The target is an antirestriction protein, or possibly one domain of it, and the binder is a 125-residue nanobody. The site is a mostly helical surface bordered by a loop and the end of the target chain.

Target sequence: MKQTFGQVFNTHPLLETHFYNMADRVSGGDYKGGSWNDSEPSEGVLYAKLNSPQEKIKATNPAAYVETEVSTDAFSIVVNLYFWSDLSFQLTGELKELAIKRFHALRDWAVNEHPDAGDIYQLTD

Starting nanobody: DVQLVESGGGLVNPGGSLRLSCAASGRTSRINAMGWFRQAPGKEREFVVAISRRGRTYDAVSLEGRFTISRDNAKNTVYLQINSLRPEDTAVYYCASSEGIPGFGYYKEGRYDYWGQGTLVTVSS

In silico complex, binder last:
């Protein structure tokens, strides 16, 4: 059974704050806000997609010394991957299992199917 | 699950070199990073070095580049080359693997999902 980001955040409000903090960190401060909507590009592949007037946003992987400008959709996917990865290590129980499931489904689809797969893979390596 | 088996530890003279191996088996397809930690007698376990799926390396700054990690993707094996060995390098060396993104905490034990049993390196004084 699929849970929307709205349902997750309503049940766990601190996760919403963590998610937006992650967007800021991934962008190195270049993220300027906007609305985030549920997206399901393929069965079982779910991510929050940024709707923003920015067409391109800076994204970073500081441990790998990667900093590049990517499409807003690629940025969204990278933020989601970092969010679920972080939660998979910090949480337990059903939320941990959800985080693991969401992370792997999104990453497998993104690095194999997304037009910006190269950028996403580089940023989440 | 993933099993990690270290090998290559032993007794060496100061100034010498040693190569440790860590073979991963089991469900290795989701490994995103592998790394080495060490624990000297009476000390906390500390990060040494890690390597990502794409071959990026992450080093502990304090080790002055004497530790080099490499990976044989075909064998799911990582290697730790230790050069210019010093008595303070005496420790149990642990291999660890992660299914998450190393970029925000590659040096933290809590970011690694699976651990080997360790291999002892003794540098004579």
């Amino acid at each position: 059974m699929k849970q929307t980001f709205g349902q997750v955040f309503n049940t766990h409000p601190l996760l919403e704050t963590h998610f937006y903090n992650m967007a800021d960190r991934v962008s190195g401060g270049d993220y300027k806000g906007g609305s985030w909507n549920d997206s399901e590009p393929s069965e079982g592949v779910l991510y929050a997609k940024l709707n923003s007037p920015q067409e391109k946003i800076k994204a970073t992987n500081p441990a790998a010394y990667v900093e590049t400008e990517v499409s807003t959709d690629a940025f969204s996917i990278v933020v989601n991957l970092y969010f679920w990865s972080d939660l998979s290590f910090q949480l337990t129980g059903e939320l941990k299992e959800l985080a693991i499931k969401r992370f792997h489904a999104l990453r497998d689809w993104a690095v194999n199917e997304h037009p910006d797969a190269g950028d996403i893979y580089q940023l989440t390596d | 699950d993933v099993q990690l088996v270290e090998s290559g530890g032993g007794l060496v003279n100061p100034g010498g070199s040693l190569r440790l191996s860590c073979a991963a088996s089991g469900r290795t397809s989701r490994i995103n990073a592998m790394g080495w930690f060490r624990q000297a007698p009476g000390k906390e376990r500390e990060f040494v070095v890690a390597i990502s799926r794409r071959g990026r390396t992450y080093d502990a700054v304090s080790l002055e580049g004497r530790f080099t990690i490499s990976r044989d993707n075909a064998k799911n094996t990582v290697y730790l080359q230790i050069n210019s060995l010093r008595p303070e390098d005496t420790a149990v060396y642990y291999c660890a693997s992660s299914e998450g993104i190393p970029g925000f905490g590659y040096y933290k034990e809590g970011r690694y999902d699976y651990w080997g049993q360790g291999t002892l390196v003794t540098v004579s004084s």

Numbering runs sequentially along each chain, with no antibody scheme. All the structures here are computational predictions, and every effect is computed at their interface rather than measured.

At the start, the binder's CDR1 sits by target H104 and R107, and CDR2 meets A63, A64, Y121 and D125. CDR3 covers a patch that includes target Y82, S85, F89 and F103. Each round is compared with the parent sequence, meaning the best design so far.

Round 1 is S52N in CDR2, where the serine packs against target D125 and hydrogen bonds to it. Predicted affinity falls far below the parent's. The variant has no reliable pose, so its contacts are unknown. Asparagine can also hydrogen bond, but may be too long for this spot.

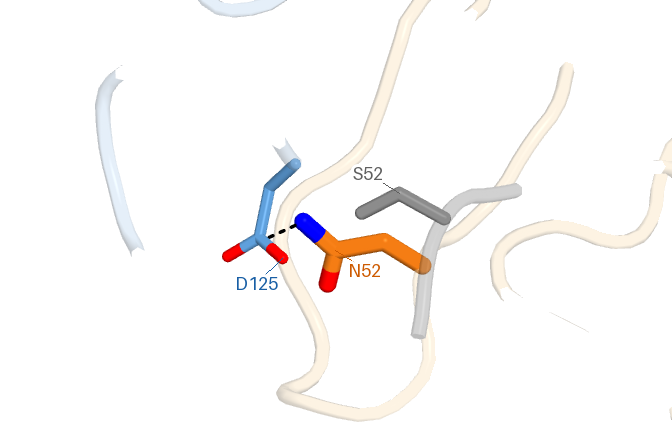
S52N beside target D125, with the old side chain in gray, the new one in orange and target residues in blue. In every panel, a dashed line is a polar contact in that particular model; only those that persist from model to model count as bonds in the text.

Round 2 is R54G, also in CDR2. The arginine lies against target Y121 and D125, and its backbone hydrogen bonds to D125. Carrying R54G, the modelled complex appears more stable, and this becomes the parent. The glycine keeps the backbone bond to D125 and adds one to Y121. Losing the side chain probably lets the loop settle where its backbone can do the work.

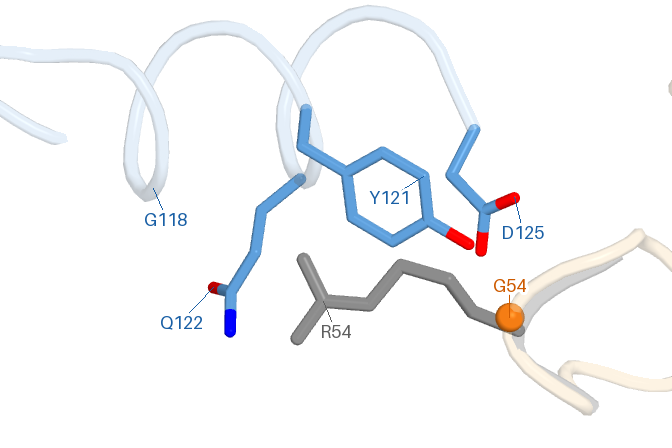
R54G with target G118, Y121, Q122 and D125.

Round 3 pairs Y58H in CDR2 with Y106S in CDR3. Both tyrosines rest on target A63, and Y58 also touches A64 and hydrogen bonds to the D125 backbone. In this model, the pair leaves the binder worse at binding. H58 moves onto target Y65 and S106 only grazes A63, while binder R53 and F104 pick up contacts with D125 and V26, respectively. Uncovering A63 may be the cost, but neither substitution can be blamed alone.

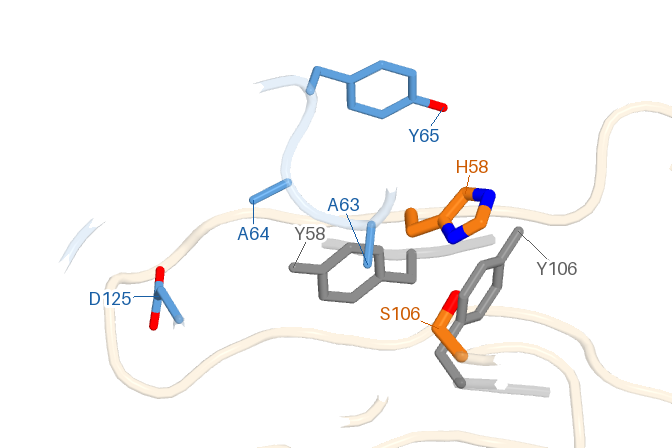
Y58H and Y106S with target A63, A64, Y65 and D125.

Round 4 tries S52H, again replacing the serine that hydrogen bonds to target D125. The prediction classes it as strongly affinity-reducing. As with asparagine, no trustworthy pose emerges, which suggests there is little room for a larger side chain.

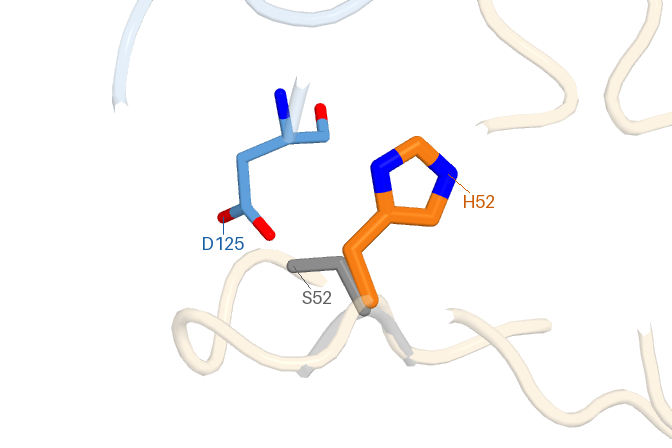
S52H near target D125, with the variant laid onto the parent's pose.

Round 5 is G110S, at a CDR3 glycine that only brushes target F89. With this substitution, the complex is expected to form about as readily as before, so the parent stays. Serine is just as distant from F89, and the position seems peripheral.

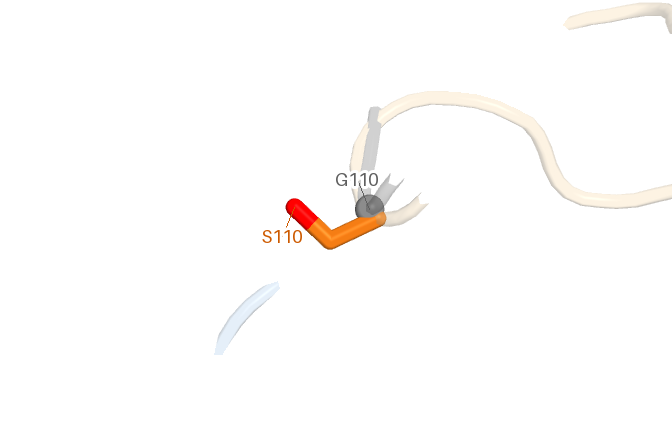
G110S, with no target residue close enough to draw.

Round 6 is E99F in CDR3, where the glutamate makes only glancing contact with target F103 and H104. Computed affinity declines from the parent's. The new ring does pack against H104, so the contacts don't explain the loss.

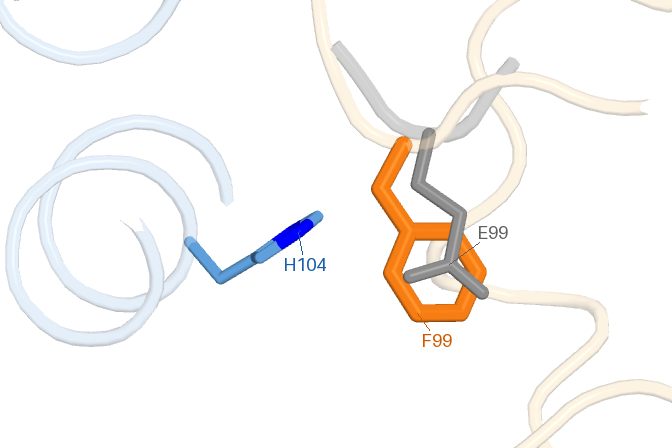
E99F with target H104.

Round 7 is N32L in CDR1, replacing an asparagine that hydrogen bonds to target R107. The predicted complex appears far more stable, and N32L is carried forward. Leucine packs against both F103 and R107. An arginine has a long aliphatic stem beneath its charge, and covering that along with the neighboring aromatic ring is probably worth more than the hydrogen bond.

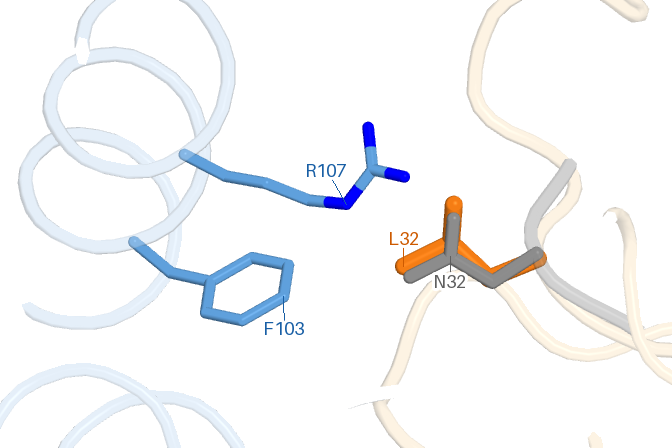
N32L with target F103 and R107.

Round 8 is G100D, at a CDR3 glycine lightly touching target S85 and F89. The model has the binder gripping the target less well. The aspartate hydrogen bonds to S85 and S88, and binder R111 also bonds to S85. However, binder R30 comes off target H104 and binder I101 comes off L81. The new polar contacts seem to be bought at the expense of existing packing.

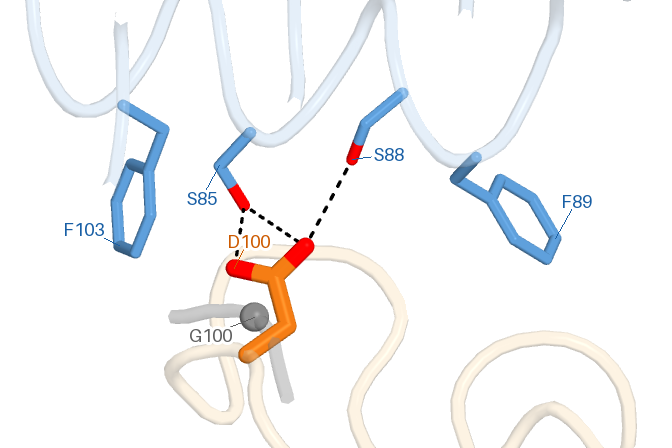
G100D with target S85, S88, F89 and F103.

Round 9 is G103I in CDR3, where the glycine barely reaches target A63 and Y82. It is predicted to be affinity-reducing. Isoleucine packs on target N61 and Y82, and binder R56 gains a hydrogen bond to the Q122 backbone, so the contacts give no clear reason. The loop may need a backbone shape that glycine adopts more easily.

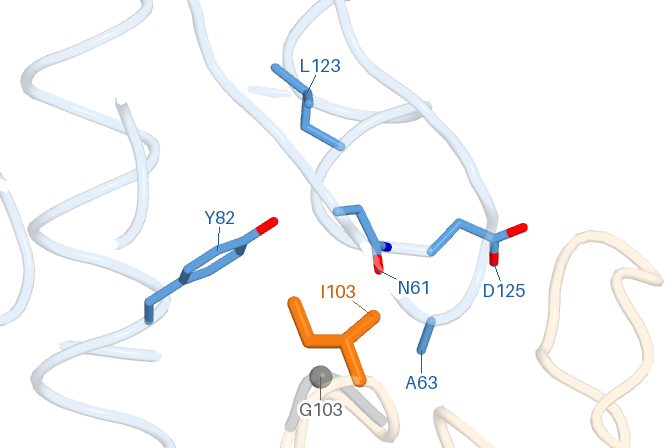
G103I with target N61, A63, Y82, L123 and D125.

Round 10 combines A33L in CDR1 with Y58L in CDR2. A33 has no consistent target contact, while Y58 lies on target A63 and A64 and bonds to the D125 backbone. With both substitutions, the complex is expected to form more readily, and both enter the parent. L58 keeps only the packing on A63, and L33 still has no lasting contact. The tyrosine's hydrogen bond is apparently dispensable here. Leucine may suit the small nonpolar A63, or L33 may support the loops from within, but the credit can't be divided.

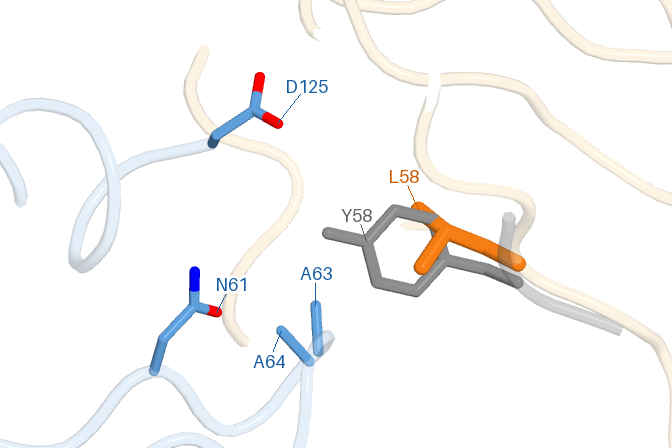
Y58L with target N61, A63, A64 and D125.

Round 11 is G110I, returning to the glycine at the edge of target F89. Predicted affinity shows no real departure from the parent's, and the substitution is not kept. Isoleucine, like serine, hardly reaches F89, so extra bulk here seems to find nothing to hold.

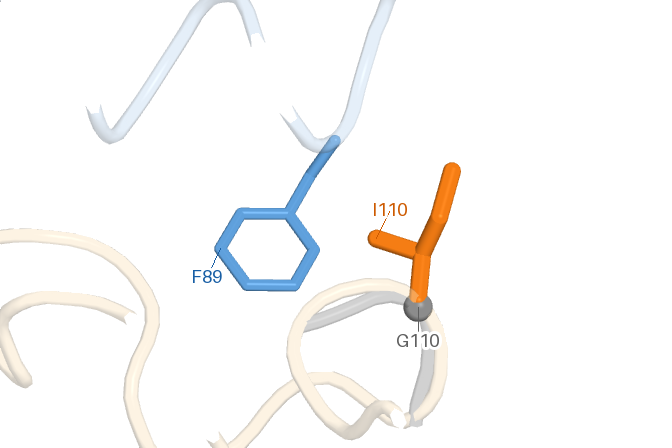
G110I with target F89.

Round 12 is Y112P in CDR3, where the tyrosine only skims target F89. The modelled complex appears far less stable. Proline makes no regular target contact, but the interface shifts around it. Binder L32 trades R107 for H104, P102 leaves D125, and S98 and E99 gain contacts with F89 and H104, respectively. Y112 probably helps shape CDR3, and proline both removes its ring and constrains the backbone.

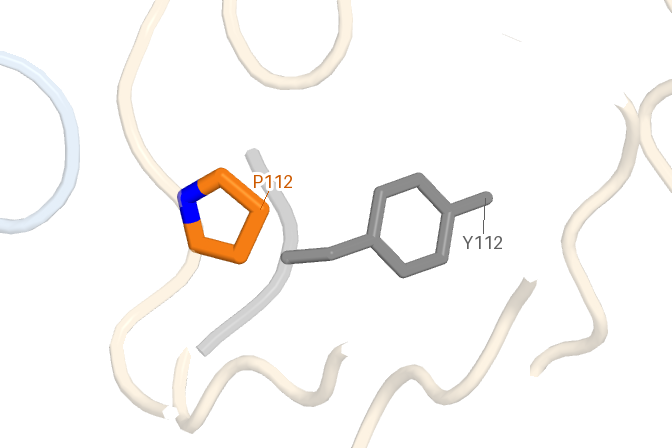
Y112P, with no target residue near enough to show.

Round 13 is L32R, replacing the leucine that packs on target F103 and R107. In this model, it leaves the binder much worse at binding. The arginine forms a salt bridge with target D108 and still touches R107, but it loses F103 and puts its positive charge beside that of R107. The salt bridge apparently can't make up for this.

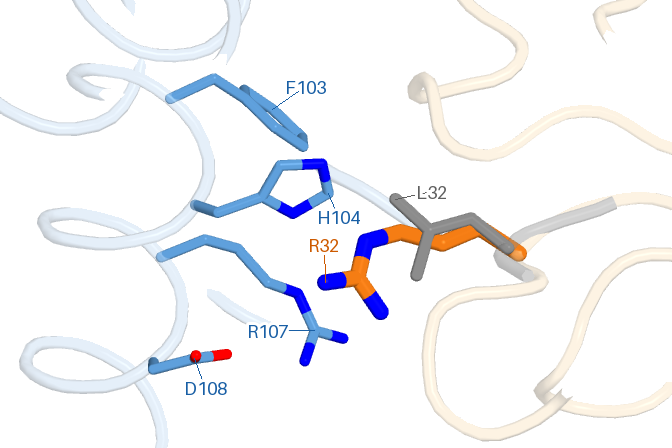
L32R with target F103, H104, R107 and D108.

Round 14 tries L32V at the same contact with target F103 and R107. This is computed to be strongly affinity-reducing. Valine loses F103 and scarcely touches R107. Being hydrophobic is evidently not enough, and leucine's extra length seems to matter.

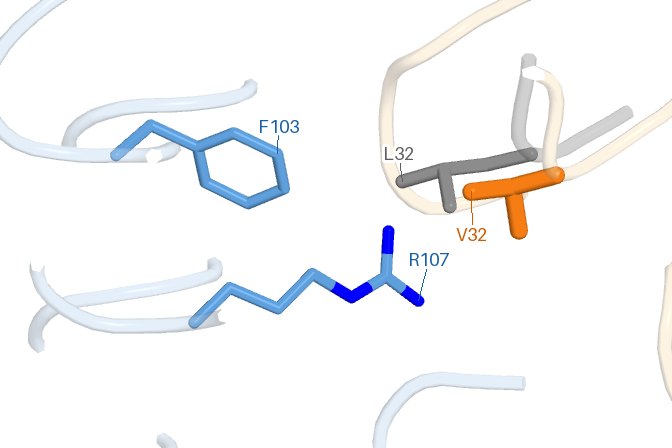
L32V with target F103 and R107.

Round 15 pairs S52P with G100L. The serine packs on and hydrogen bonds to target D125, and the glycine sits lightly by S85 and F89. The complex is expected to form far less readily. P52 still touches D125 but loses the hydrogen bond. L100 packs on target S85, F89 and F103, and binder R56 and E99 gain hydrogen bonds, while binder D113 comes off F89. Other substitutions at each position also lost ground, so either could be responsible.

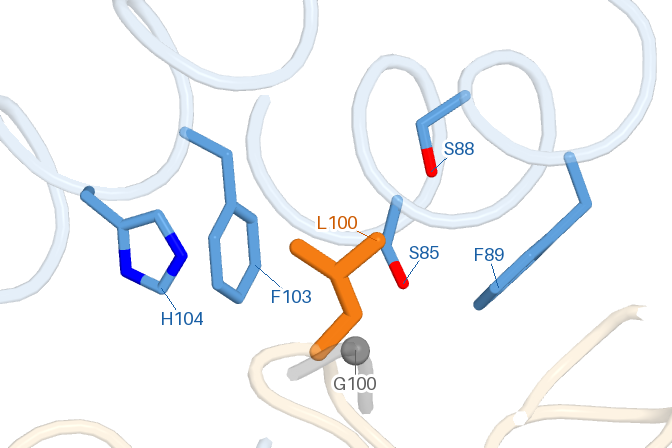
G100L with target S85, S88, F89, F103 and H104.

The best design overall is the one from round 10, carrying N32L, A33L, R54G and Y58L. Its interface is confidently modelled, and its predicted binding is far better than the starting nanobody's.

Final sequence: DVQLVESGGGLVNPGGSLRLSCAASGRTSRILLMGWFRQAPGKEREFVVAISRGGRTLDAVSLEGRFTISRDNAKNTVYLQINSLRPEDTAVYYCASSEGIPGFGYYKEGRYDYWGQGTLVTVSS

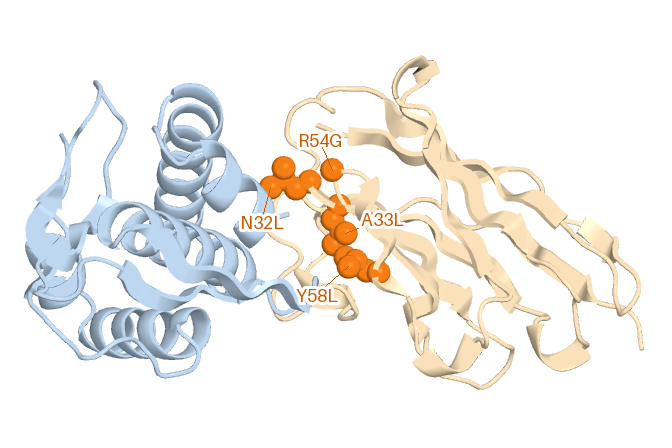
The whole final complex, with the target in pale blue, the binder in pale orange and the side chains that differ from the start as orange spheres.

For this target, the predictions favor a hydrophobic side chain at binder position 32 that is long enough to cover target F103 and R107, with leucine the best of those tried. Around target D125, they favor the small hydrogen-bonding S52 and a glycine at 54 that binds through its backbone. Target A63 is covered by binder L58 and Y106, though L58 was only tested alongside L33.

CDR3 supplies the core of the modelled interface. Binder I101 packs among target L81, Y82, S85, F103 and T124, and binder F104 lies on M22, R25, P62 and Y82. Binder R111 forms a salt bridge with target D86 and joins binder D113 against F89. None of these was substituted, so the case for keeping them rests on their contacts.

The predictions argue against replacing S52, putting a short or positively charged residue at 32, or introducing phenylalanine at 99 or proline at 112. They also favor leaving glycine at 100 and 103, where added contacts came with weaker computed binding. Position 110 tolerates both substitutions tried but gains nothing from them.